This is a problem set on one binder and one target. The target is an EthD family reductase from the Terrabacteria group, and the sequence shown may be a single domain of it. The binder is a nanobody, numbered sequentially along its chain rather than by an antibody scheme.

Target: MIRIIGTAYKRDDFTPEAFMRYWLEVHGPLSARRPGLRGYVVSEVIRKIQGELETEAFVEQWFDDEDAYAQARQSAEASAAWADLERYAKPAGTFWILKEHVLIPPPLTTGSMLG

Starting design: QVQLQESGGGLVQAGGSLRLSCAVSGSIYKILVMDWYRQAPGKQRELVASLLIDDITYYADSVKGRFTITRDNAKNTVYLQMNSLKPEDTAVYYCHALARTRSRPRLLSSYWGQGTQVTVSS

This is the structural model for those sequences.
């Protein structure tokens, strides 16, 4: 299991609320169709405590491995999600593939459903 | 089913105007995005204009200030007003929608029109 985390930037003419609503109602449902996606979470930034990184939200994605992620990126569903991204977001997101080292298991996620 | 039908294409001289219409019919629950795409011969299909949630609009740089997307909710119709047309605007224009149907209100689906030809002579 691998995790991908990314940053997201709204267009200047979106409010943060409209950006998140569009993501949850339109972009999320389209992007959630990508094959091999095991988890998909959008975490809206409430406030920054410290540091220089700016983002409207963090997006987290889980795949079985890097090959599953690579296959998903080549899918028709990924192409559709990519085309939709240009409607509401700047193309400035940074994405990382993460290796998790669990020291304390995270709590179970509730209420996060797509579709 | 949801069906999109474009109209208003044709031949126009450079500097002229056309208004495209896209009539949306069928068992629609909610339309979330309405788009106009275009495809010139030998080129990839490109997004021209979008009407998003809260009437937020998107325009490609090549058409900003010349094209305007609007809608008439009572008629389920979207318009593309194209002013100051150039030969480079010559293409087949496609209407596209992201919508949910009444039979599947939780499924967001993509719907395409058949296209309408716009030809701008110099």
């Amino acid at each position: 299991m691998i995790r991908i985390i990314g940053t997201a930037y709204k267009r200047d003419d979106f409010t943060p609320e409209a950006f998140m609503r569009y993501w949850l109602e339109v972009h999320g449902p389209l992007s959630a169709r990508r094959p091999g996606l095991r988890g998909y979470v959008v975490s809206e930034v409430i406030r920054k405590i410290q540091g220089e990184l700016e983002t409207e939200a963090f997006v987290e994605q889980w795949f079985d491995d890097e090959d599953a992620y690579a296959q998903a990126r080549q899918s028709a569903e990924a192409s559709a999600a990519w085309a939709d991204l240009e409607r509401y977001a700047k193309p400035a997101g940074t994405f990382w593939i993460l290796k998790e080292h669990v020291l304390i298991p995270p709590p179970l996620t509730t209420g996060s459903m797509l579709g | 089913q949801v069906q999109l039908q474009e109209s208003g294409g044709g031949l126009v001289q450079a500097g002229g105007s056309l208004r495209l219409s896209c009539a949306v019919s069928g068992s629609i629950y909610k339309i979330l995005v309405m788009d106009w795409y275009r495809q010139a011969p030998g080129k990839q299909r490109e997004l021209v204009a979008s009407l998003l949630i809260d009437d937020i609009t998107y325009y490609a740089d090549s058409v900003k200030g010349r094209f305007t997307i609007t809608r008439d909710n009572a008629k389920n119709t979207v318009y593309l007003q194209m002013n100051s047309l150039k030969p480079e605007d010559t293409a087949v224009y496609y209407c596209h929608a992201l919508a949910r149907t009444r039979s599947r209100p939780r499924l967001l689906s993509s719907y395409w029109g058949q296209g309408t030809q716009v030809t701008v002579s110099s």

Structures and outcomes alike are computed, not measured: they rest on a model's own judgement of the interface, and whether any design really binds is unknown.

In the starting model, all three CDR loops meet a target surface made of helices and a nearby loop. From CDR1, the binder's Lys30 and Asp35 form salt bridges with the target's Glu25 and Arg87, while Leu32 and Val33 lie against Tyr22, Val26 and their neighbors. From CDR2, Leu52, Ile53 and Ile56 cover target residues around Phe14 and Tyr22, and Asp54 pairs with the target's Arg21. From CDR3, Leu98 and Leu108 meet the target's Leu30, and Arg100 hydrogen-bonds to the backbone of Glu25.

Each variant is compared with the reference, the best design so far. A variant predicted to bind better becomes the new reference; otherwise its mutations are dropped.

## Variant 1: L32V + L108F

Does L32V + L108F give the binder better predicted affinity than the reference? In CDR1, Leu32 packs against the target's Glu25 and Val26. In CDR3, Leu108 packs against the target's Val26 and Leu30, and its backbone hydrogen-bonds to Arg33.

Result: No, much poorer predicted affinity. The model finds no placement it trusts, so there are no new contacts to read. Perhaps the changed side-chain sizes, one smaller and one larger, fit poorly, but the pair cannot be separated.

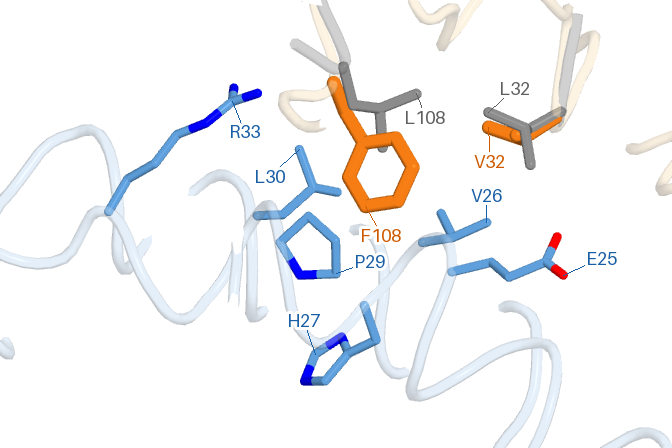
L32V + L108F near the target's Glu25, Val26, Leu30 and Arg33, laid onto the earlier pose, with old side chains gray, new ones orange and target residues blue. Dashes in these pictures mark polar contacts in a single prediction; the discussion ignores those that don't recur across predictions.

## Variant 2: L98Y

If L98Y were adopted, would it be worth keeping for binding purposes? Leu98, in CDR3, packs against the target's Leu30.

Result: Yes, predicted binding improves plainly, and Tyr98 joins the reference. It still packs against the target's Leu30. The larger aromatic ring may cover that leucine more fully, though the listed contact is the same as before.

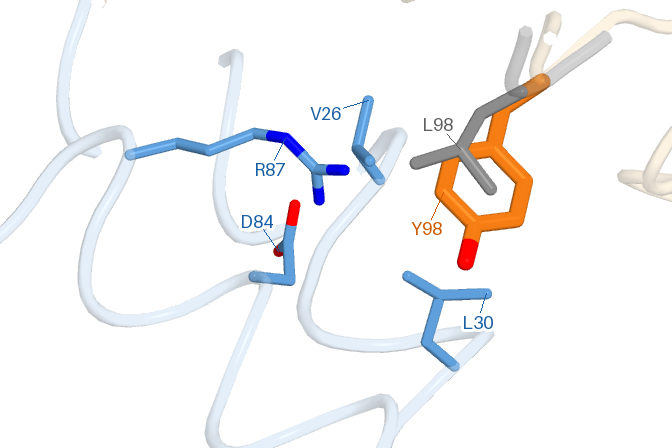
L98Y beside the target's Val26, Leu30, Asp84 and Arg87.

## Variant 3: D35Y + L52V

Rate D35Y + L52V as a modification to the binder's predicted binding. Asp35, in CDR1, forms a salt bridge with the target's Arg87. Leu52, in CDR2, packs against the target's Phe14, Tyr22 and Arg87.

Result: Harmful, most likely, and by a large margin. No reliable pose emerges. Tyrosine lacks the negative charge that paired with the target's Arg87, which may matter here, but two positions changed at once.

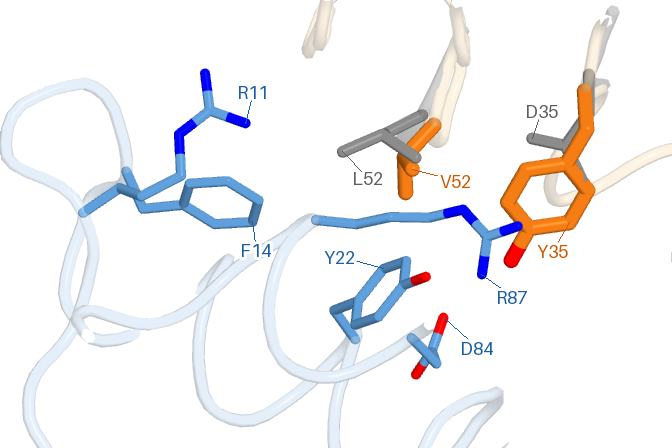
D35Y + L52V laid onto the earlier pose, near the target's Phe14, Tyr22, Asp84 and Arg87.

## Variant 4: D54G + I56R

Does D54G + I56R give better predicted affinity than the reference? Both residues are in CDR2. Asp54 forms a salt bridge with the target's Arg21, and Ile56 packs against the target's Phe14.

Result: No, far poorer predicted affinity. The model cannot settle the complex. Glycine removes a charge that suited the target's Arg21, while arginine puts a charge where a greasy side chain met Phe14; either could contribute.

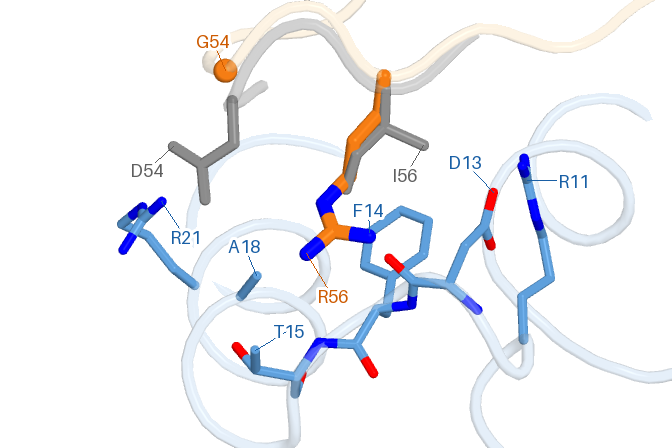
D54G + I56R laid onto the earlier pose, near the target's Asp13, Phe14 and Arg21.

## Variant 5: L32F

If L32F were adopted, would it be worth keeping for binding purposes? Leu32 is the CDR1 residue lying against the target's Glu25 and Val26.

Result: No, predicted binding declines sharply. This single mutation leaves the model without a dependable pose. The bulkier ring may not fit in this version of the binder, an inference limited to this background.

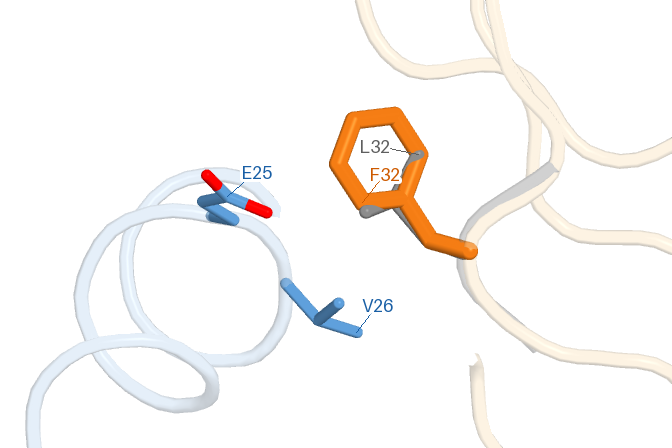
L32F laid onto the earlier pose, near the target's Glu25 and Val26.

## Variant 6: V33P + Y58W

Rate V33P + Y58W as a modification to the binder's predicted binding. Val33, in CDR1, packs against the target's Tyr22 and Val26. Tyr58, in CDR2, packs against the target's Arg87.

Result: Beneficial, most likely, by a plain margin; both mutations enter the reference. Pro33 keeps only the Val26 contact, and Trp58 stays against Arg87. Elsewhere, Leu32 exchanges the target's Glu25 for Tyr22, Ile53 gains Phe14, Ile56 gains Asp13, and Tyr37 loses its hydrogen bond to Arg87. These mixed changes do not show which mutation helps.

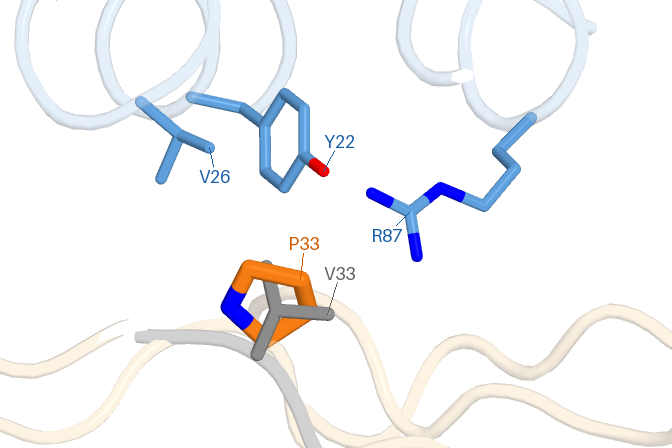
V33P beside the target's Tyr22, Val26 and Arg87.

## Variant 7: S50T + I56V

Does S50T + I56V give better predicted affinity than the reference? In CDR2, Ser50 hydrogen-bonds to the target's Arg87, and Ile56 packs against the target's Asp13 and Phe14.

Result: No, much poorer predicted affinity, with no pose to rely on. Both replacements are conservative in character, so the size of the drop is surprising. The contacts do not explain it.

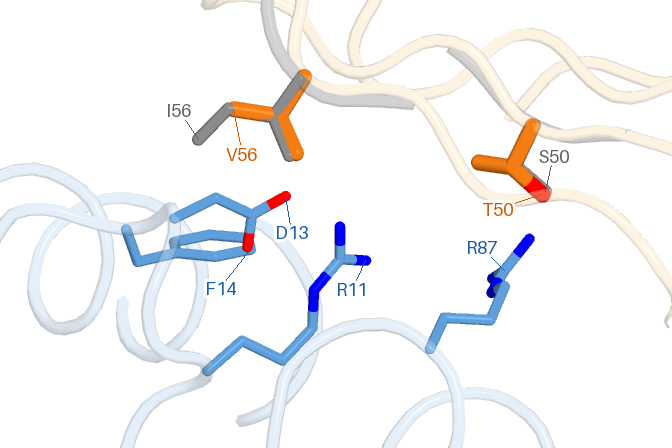
S50T + I56V laid onto the earlier pose, near the target's Arg11, Asp13, Phe14 and Arg87.

## Variant 8: T57E + L108A

If T57E + L108A were adopted, would it be worth keeping for binding purposes? Thr57, in CDR2, makes a backbone hydrogen bond to the target's Arg11. Leu108, in CDR3, packs against the target's Val26 and Leu30, with its own backbone hydrogen bond to Arg33.

Result: No, predicted binding falls steeply, and the complex is left unresolved. Alanine offers less greasy surface to the target's Val26 and Leu30, a possible cause, though T57E may share the blame.

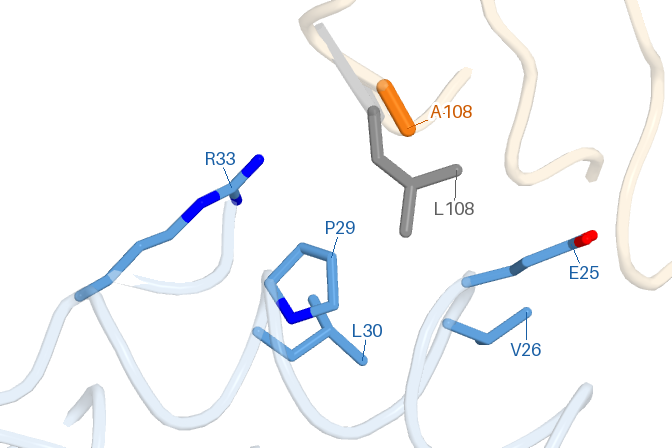
L108A near the target's Val26, Leu30 and Arg33.

## Variant 9: Y98E

Rate Y98E as a modification to the binder's predicted binding. Tyr98, in CDR3, packs against the target's Leu30.

Result: Harmful, most likely, and severely so. Glu98 keeps only marginal contact with the target's Leu30 and Arg33. Arg100 gains packing on Glu25, but Leu32 loses Tyr22 and Val26. A small charged side chain is probably a poor partner for Leu30, and only this position changed.

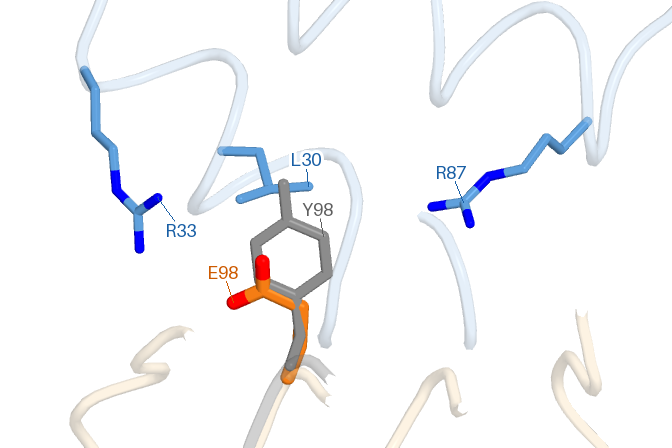
Y98E beside the target's Leu30, Arg33 and Arg87.

## Variant 10: R100G

Does R100G give better predicted affinity than the reference? The side chain of Arg100, in CDR3, hydrogen-bonds to the backbone of the target's Glu25.

Result: No, far poorer predicted affinity. Gly100 makes no lasting contact with the target, and Leu32 loses its packing on Tyr22. Glycine has no side chain to replace arginine's hydrogen bond, which likely accounts for at least part of the loss.

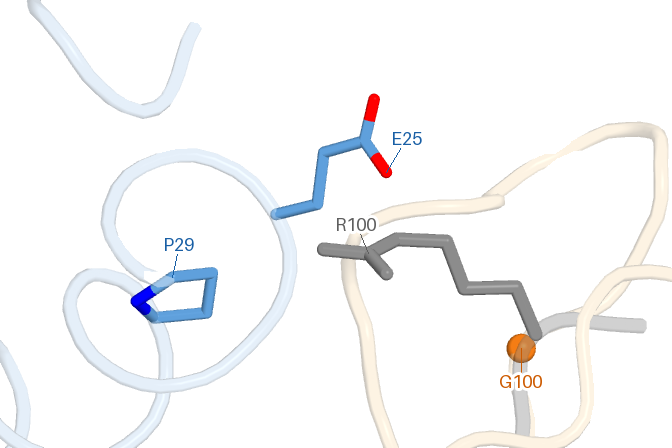
R100G near the target's Glu25 and Pro29.

## Variant 11: P33I + S50D

If P33I + S50D were adopted, would it be worth keeping for binding purposes? Pro33, in CDR1, packs against the target's Val26, and Ser50, in CDR2, hydrogen-bonds to the target's Arg87.

Result: No, predicted binding declines heavily, and the model offers no trustworthy pose. An acid at position 50 might be expected to suit the target's Arg87, yet charge alone does not rescue this pair. The cause stays open.

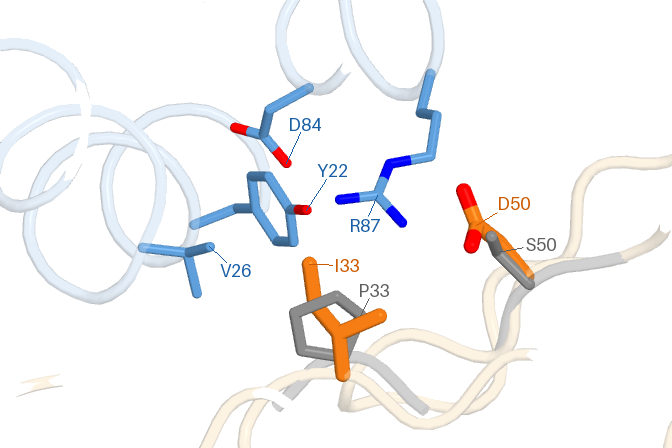
P33I + S50D laid onto the earlier pose, near the target's Tyr22, Val26, Asp84 and Arg87.

## Variant 12: W58E + S109Y

Rate W58E + S109Y as a modification to the binder's predicted binding. Trp58, in CDR2, packs against the target's Arg87. Ser109, in CDR3, makes only slight contact with the target's Arg33.

Result: Harmful, most likely, by a wide margin. Glu58 forms a salt bridge with the target's Arg11 but sits near the like charge of Asp13, a probable cost. Tyr109 packs on Arg33, and Leu107 gains Ala32 and Arg33. Meanwhile Lys30 loses its salt bridge with Glu25, Leu32 loses Tyr22, and Leu47 loses Arg87.

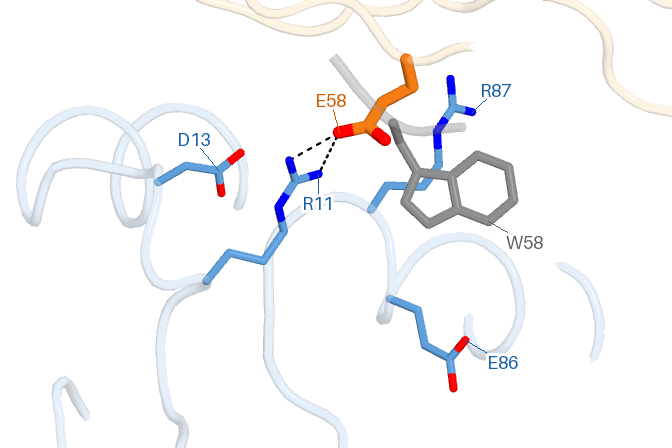
W58E near the target's Arg11, Asp13, Glu86 and Arg87.

## Variant 13: L52I + I53G

Does L52I + I53G give better predicted affinity than the reference? In CDR2, Leu52 packs against the target's Phe14, Tyr22 and Arg87, while Ile53 packs against Phe14, Ala18, Arg21 and Tyr22.

Result: No, much poorer predicted affinity, and no convincing pose. Glycine gives up all of Ile53's greasy side chain, a plausible cause, although L52I changes the neighboring position too.

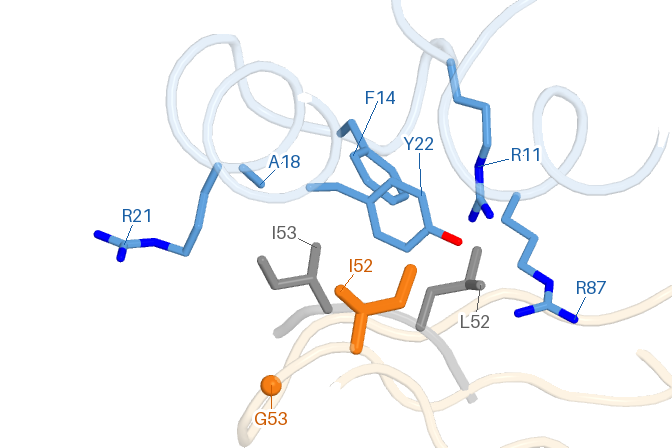
L52I + I53G near the target's Phe14, Ala18, Arg21, Tyr22 and Arg87.

## Variant 14: D54S + S109D

If D54S + S109D were adopted, would it be worth keeping for binding purposes? Asp54, in CDR2, forms a salt bridge with the target's Arg21. Ser109, in CDR3, lies at the edge of the target's Arg33.

Result: No, predicted binding drops severely, and the pose is uncertain. Serine is polar but uncharged, so it cannot keep the salt bridge with Arg21. That may weigh heavily, but S109D is not ruled out.

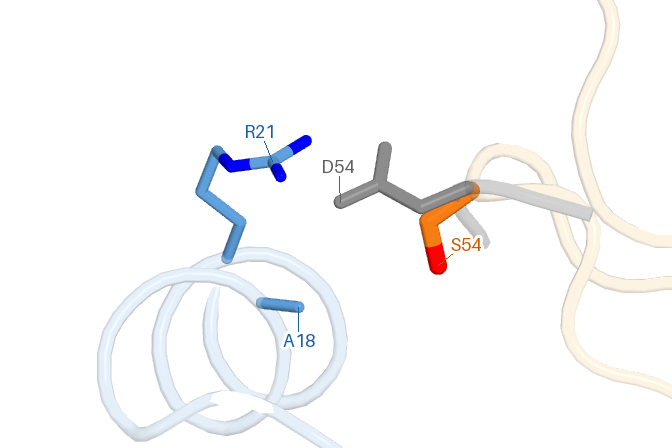
D54S laid onto the earlier pose, near the target's Ala18 and Arg21.

## Variant 15: D54G + Y98L

Rate D54G + Y98L as a modification to the binder's predicted binding. Asp54 pairs with the target's Arg21, and Tyr98 packs against the target's Leu30.

Result: Harmful, most likely, with a large loss and no dependable pose. Y98L restores the starting residue, which gave a weaker predicted design than tyrosine did. Losing the charge at position 54 may add to this, but the shares cannot be divided.

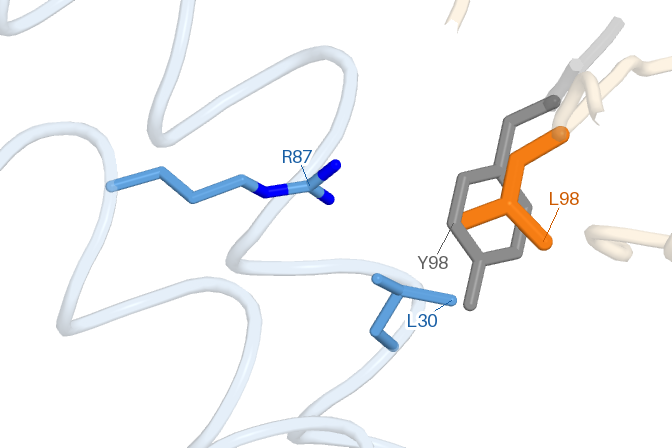
Y98L laid onto the earlier pose, near the target's Leu30 and Arg87.

## Variant 16: L32F + L52V

Does L32F + L52V give better predicted affinity than the reference? Leu32, in CDR1, packs against the target's Tyr22 and Val26. Leu52, in CDR2, packs against the target's Phe14, Tyr22 and Arg87.

Result: Yes, plainly better predicted affinity, and the reference now carries both mutations. Phe32 touches the target's Glu25 as well as Tyr22 and Val26, and Val52 keeps all three of its partners. Pro33 gains packing on Arg87 and Tyr37 a hydrogen bond to it, while Ile53 loses Ala18. The smaller valine may help accommodate the larger phenylalanine, but the background also differs from that of the earlier L32F test.

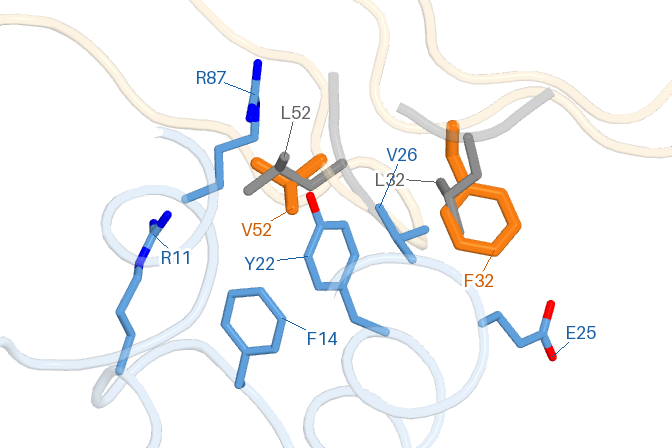
L32F + L52V near the target's Phe14, Tyr22, Glu25, Val26 and Arg87.

## Variant 17: D54N + Y98A

If D54N + Y98A were adopted, would it be worth keeping for binding purposes? Asp54 holds its salt bridge with the target's Arg21, and Tyr98 its packing on the target's Leu30.

Result: No, predicted binding declines greatly. Asn54 only grazes the target's Ala18 and Arg21, and Ala98 has no stable contact. Phe32 now packs on Arg21, but Lys30 comes near that residue's like charge. Asparagine's missing charge and alanine's small size both probably count against the pair.

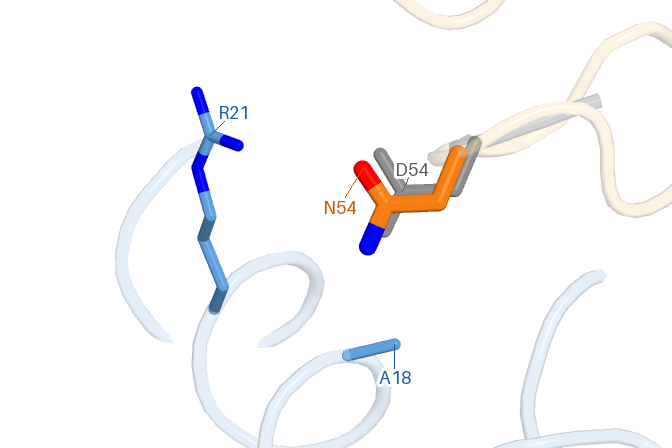
D54N beside the target's Ala18 and Arg21.

## Variant 18: P33R + H96Q

Rate P33R + H96Q as a modification to the binder's predicted binding. Pro33, in CDR1, packs against the target's Tyr22, Val26 and Arg87. His96, in CDR3, has only a slight contact with Arg87.

Result: Harmful, most likely, and strongly so; the model reaches no firm pose. Arginine brings a positive charge near the target's Arg87, a likely source of repulsion, though H96Q changes at the same time.

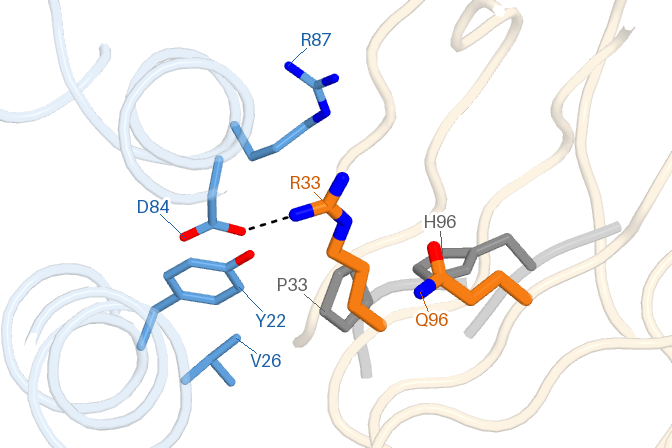
P33R + H96Q near the target's Tyr22, Val26, Asp84 and Arg87.

## Variant 19: P33Y + I53Q

Does P33Y + I53Q give better predicted affinity than the reference? Pro33 packs against the target's Tyr22, Val26 and Arg87, and Ile53, in CDR2, packs against Phe14, Arg21 and Tyr22.

Result: No, poorer predicted affinity, by a plain margin. The binder sits differently: Tyr33 hydrogen-bonds to the target's Asp84 and packs on Asp84 and Arg87, while Gln53 packs on Leu30 and hydrogen-bonds to Arg33. Polar glutamine is probably a weaker match for the greasy patch Ile53 covered, but the shifted pose prevents a clean comparison.

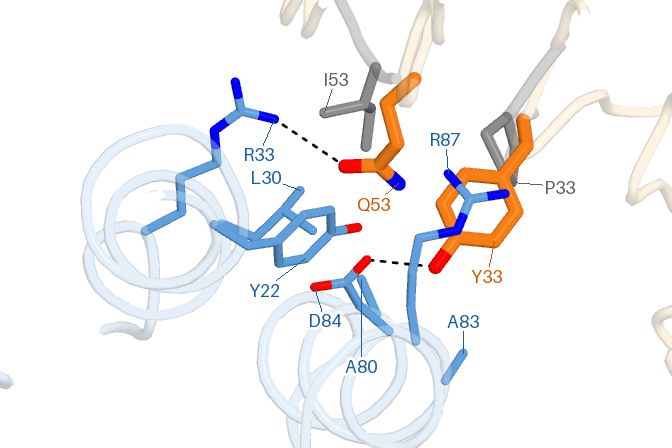
P33Y + I53Q in the new pose, with the old binder laid onto it, near the target's Leu30, Arg33, Asp84 and Arg87.

## The final design and its lessons

The best design overall is the reference set by L32F + L52V, which also carries L98Y, V33P and Y58W. It is predicted to bind far better than the starting design.

Final design: QVQLQESGGGLVQAGGSLRLSCAVSGSIYKIFPMDWYRQAPGKQRELVASLVIDDITWYADSVKGRFTITRDNAKNTVYLQMNSLKPEDTAVYYCHAYARTRSRPRLLSSYWGQGTQVTVSS

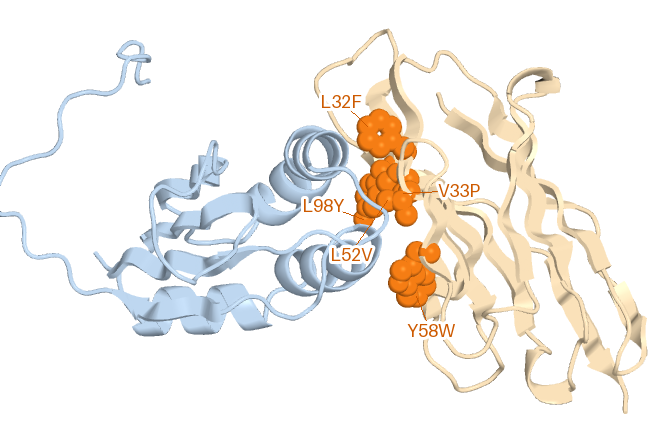
The whole final complex, with the target pale blue, the binder pale orange and the side chains that differ from the start shown as orange spheres.

What does this target want from a binder? The predictions favor a greasy center framed by matched charges. The clearest evidence comes from single mutations in CDR3: at position 98, tyrosine beats leucine and glutamate fails against the target's Leu30, while at position 100, arginine is far better than glycine.

Acids suit the target's arginines. Asp54 faces Arg21, and every variant replacing it with glycine, serine or asparagine fares much worse, though always alongside another mutation. Asp35 facing Arg87 is supported by one paired test.

Greasy side chains are favored at 32, 52, 53, 56 and 108, around the target's Phe14, Tyr22, Val26 and Leu30. Their fit depends on context: L32F fails alone early on, yet succeeds later with L52V. Position 33 favors proline over the isoleucine, arginine and tyrosine tried, and position 58 favors tryptophan over glutamate, again only from paired tests. Ser50 is best left alone, since threonine and aspartate both appear in failed pairs.

The predictions advise against losing the charge at 54, shrinking or charging the side chain at 98, and removing the arginine at 100. Where mutations came in pairs, testing each alone would show which one matters.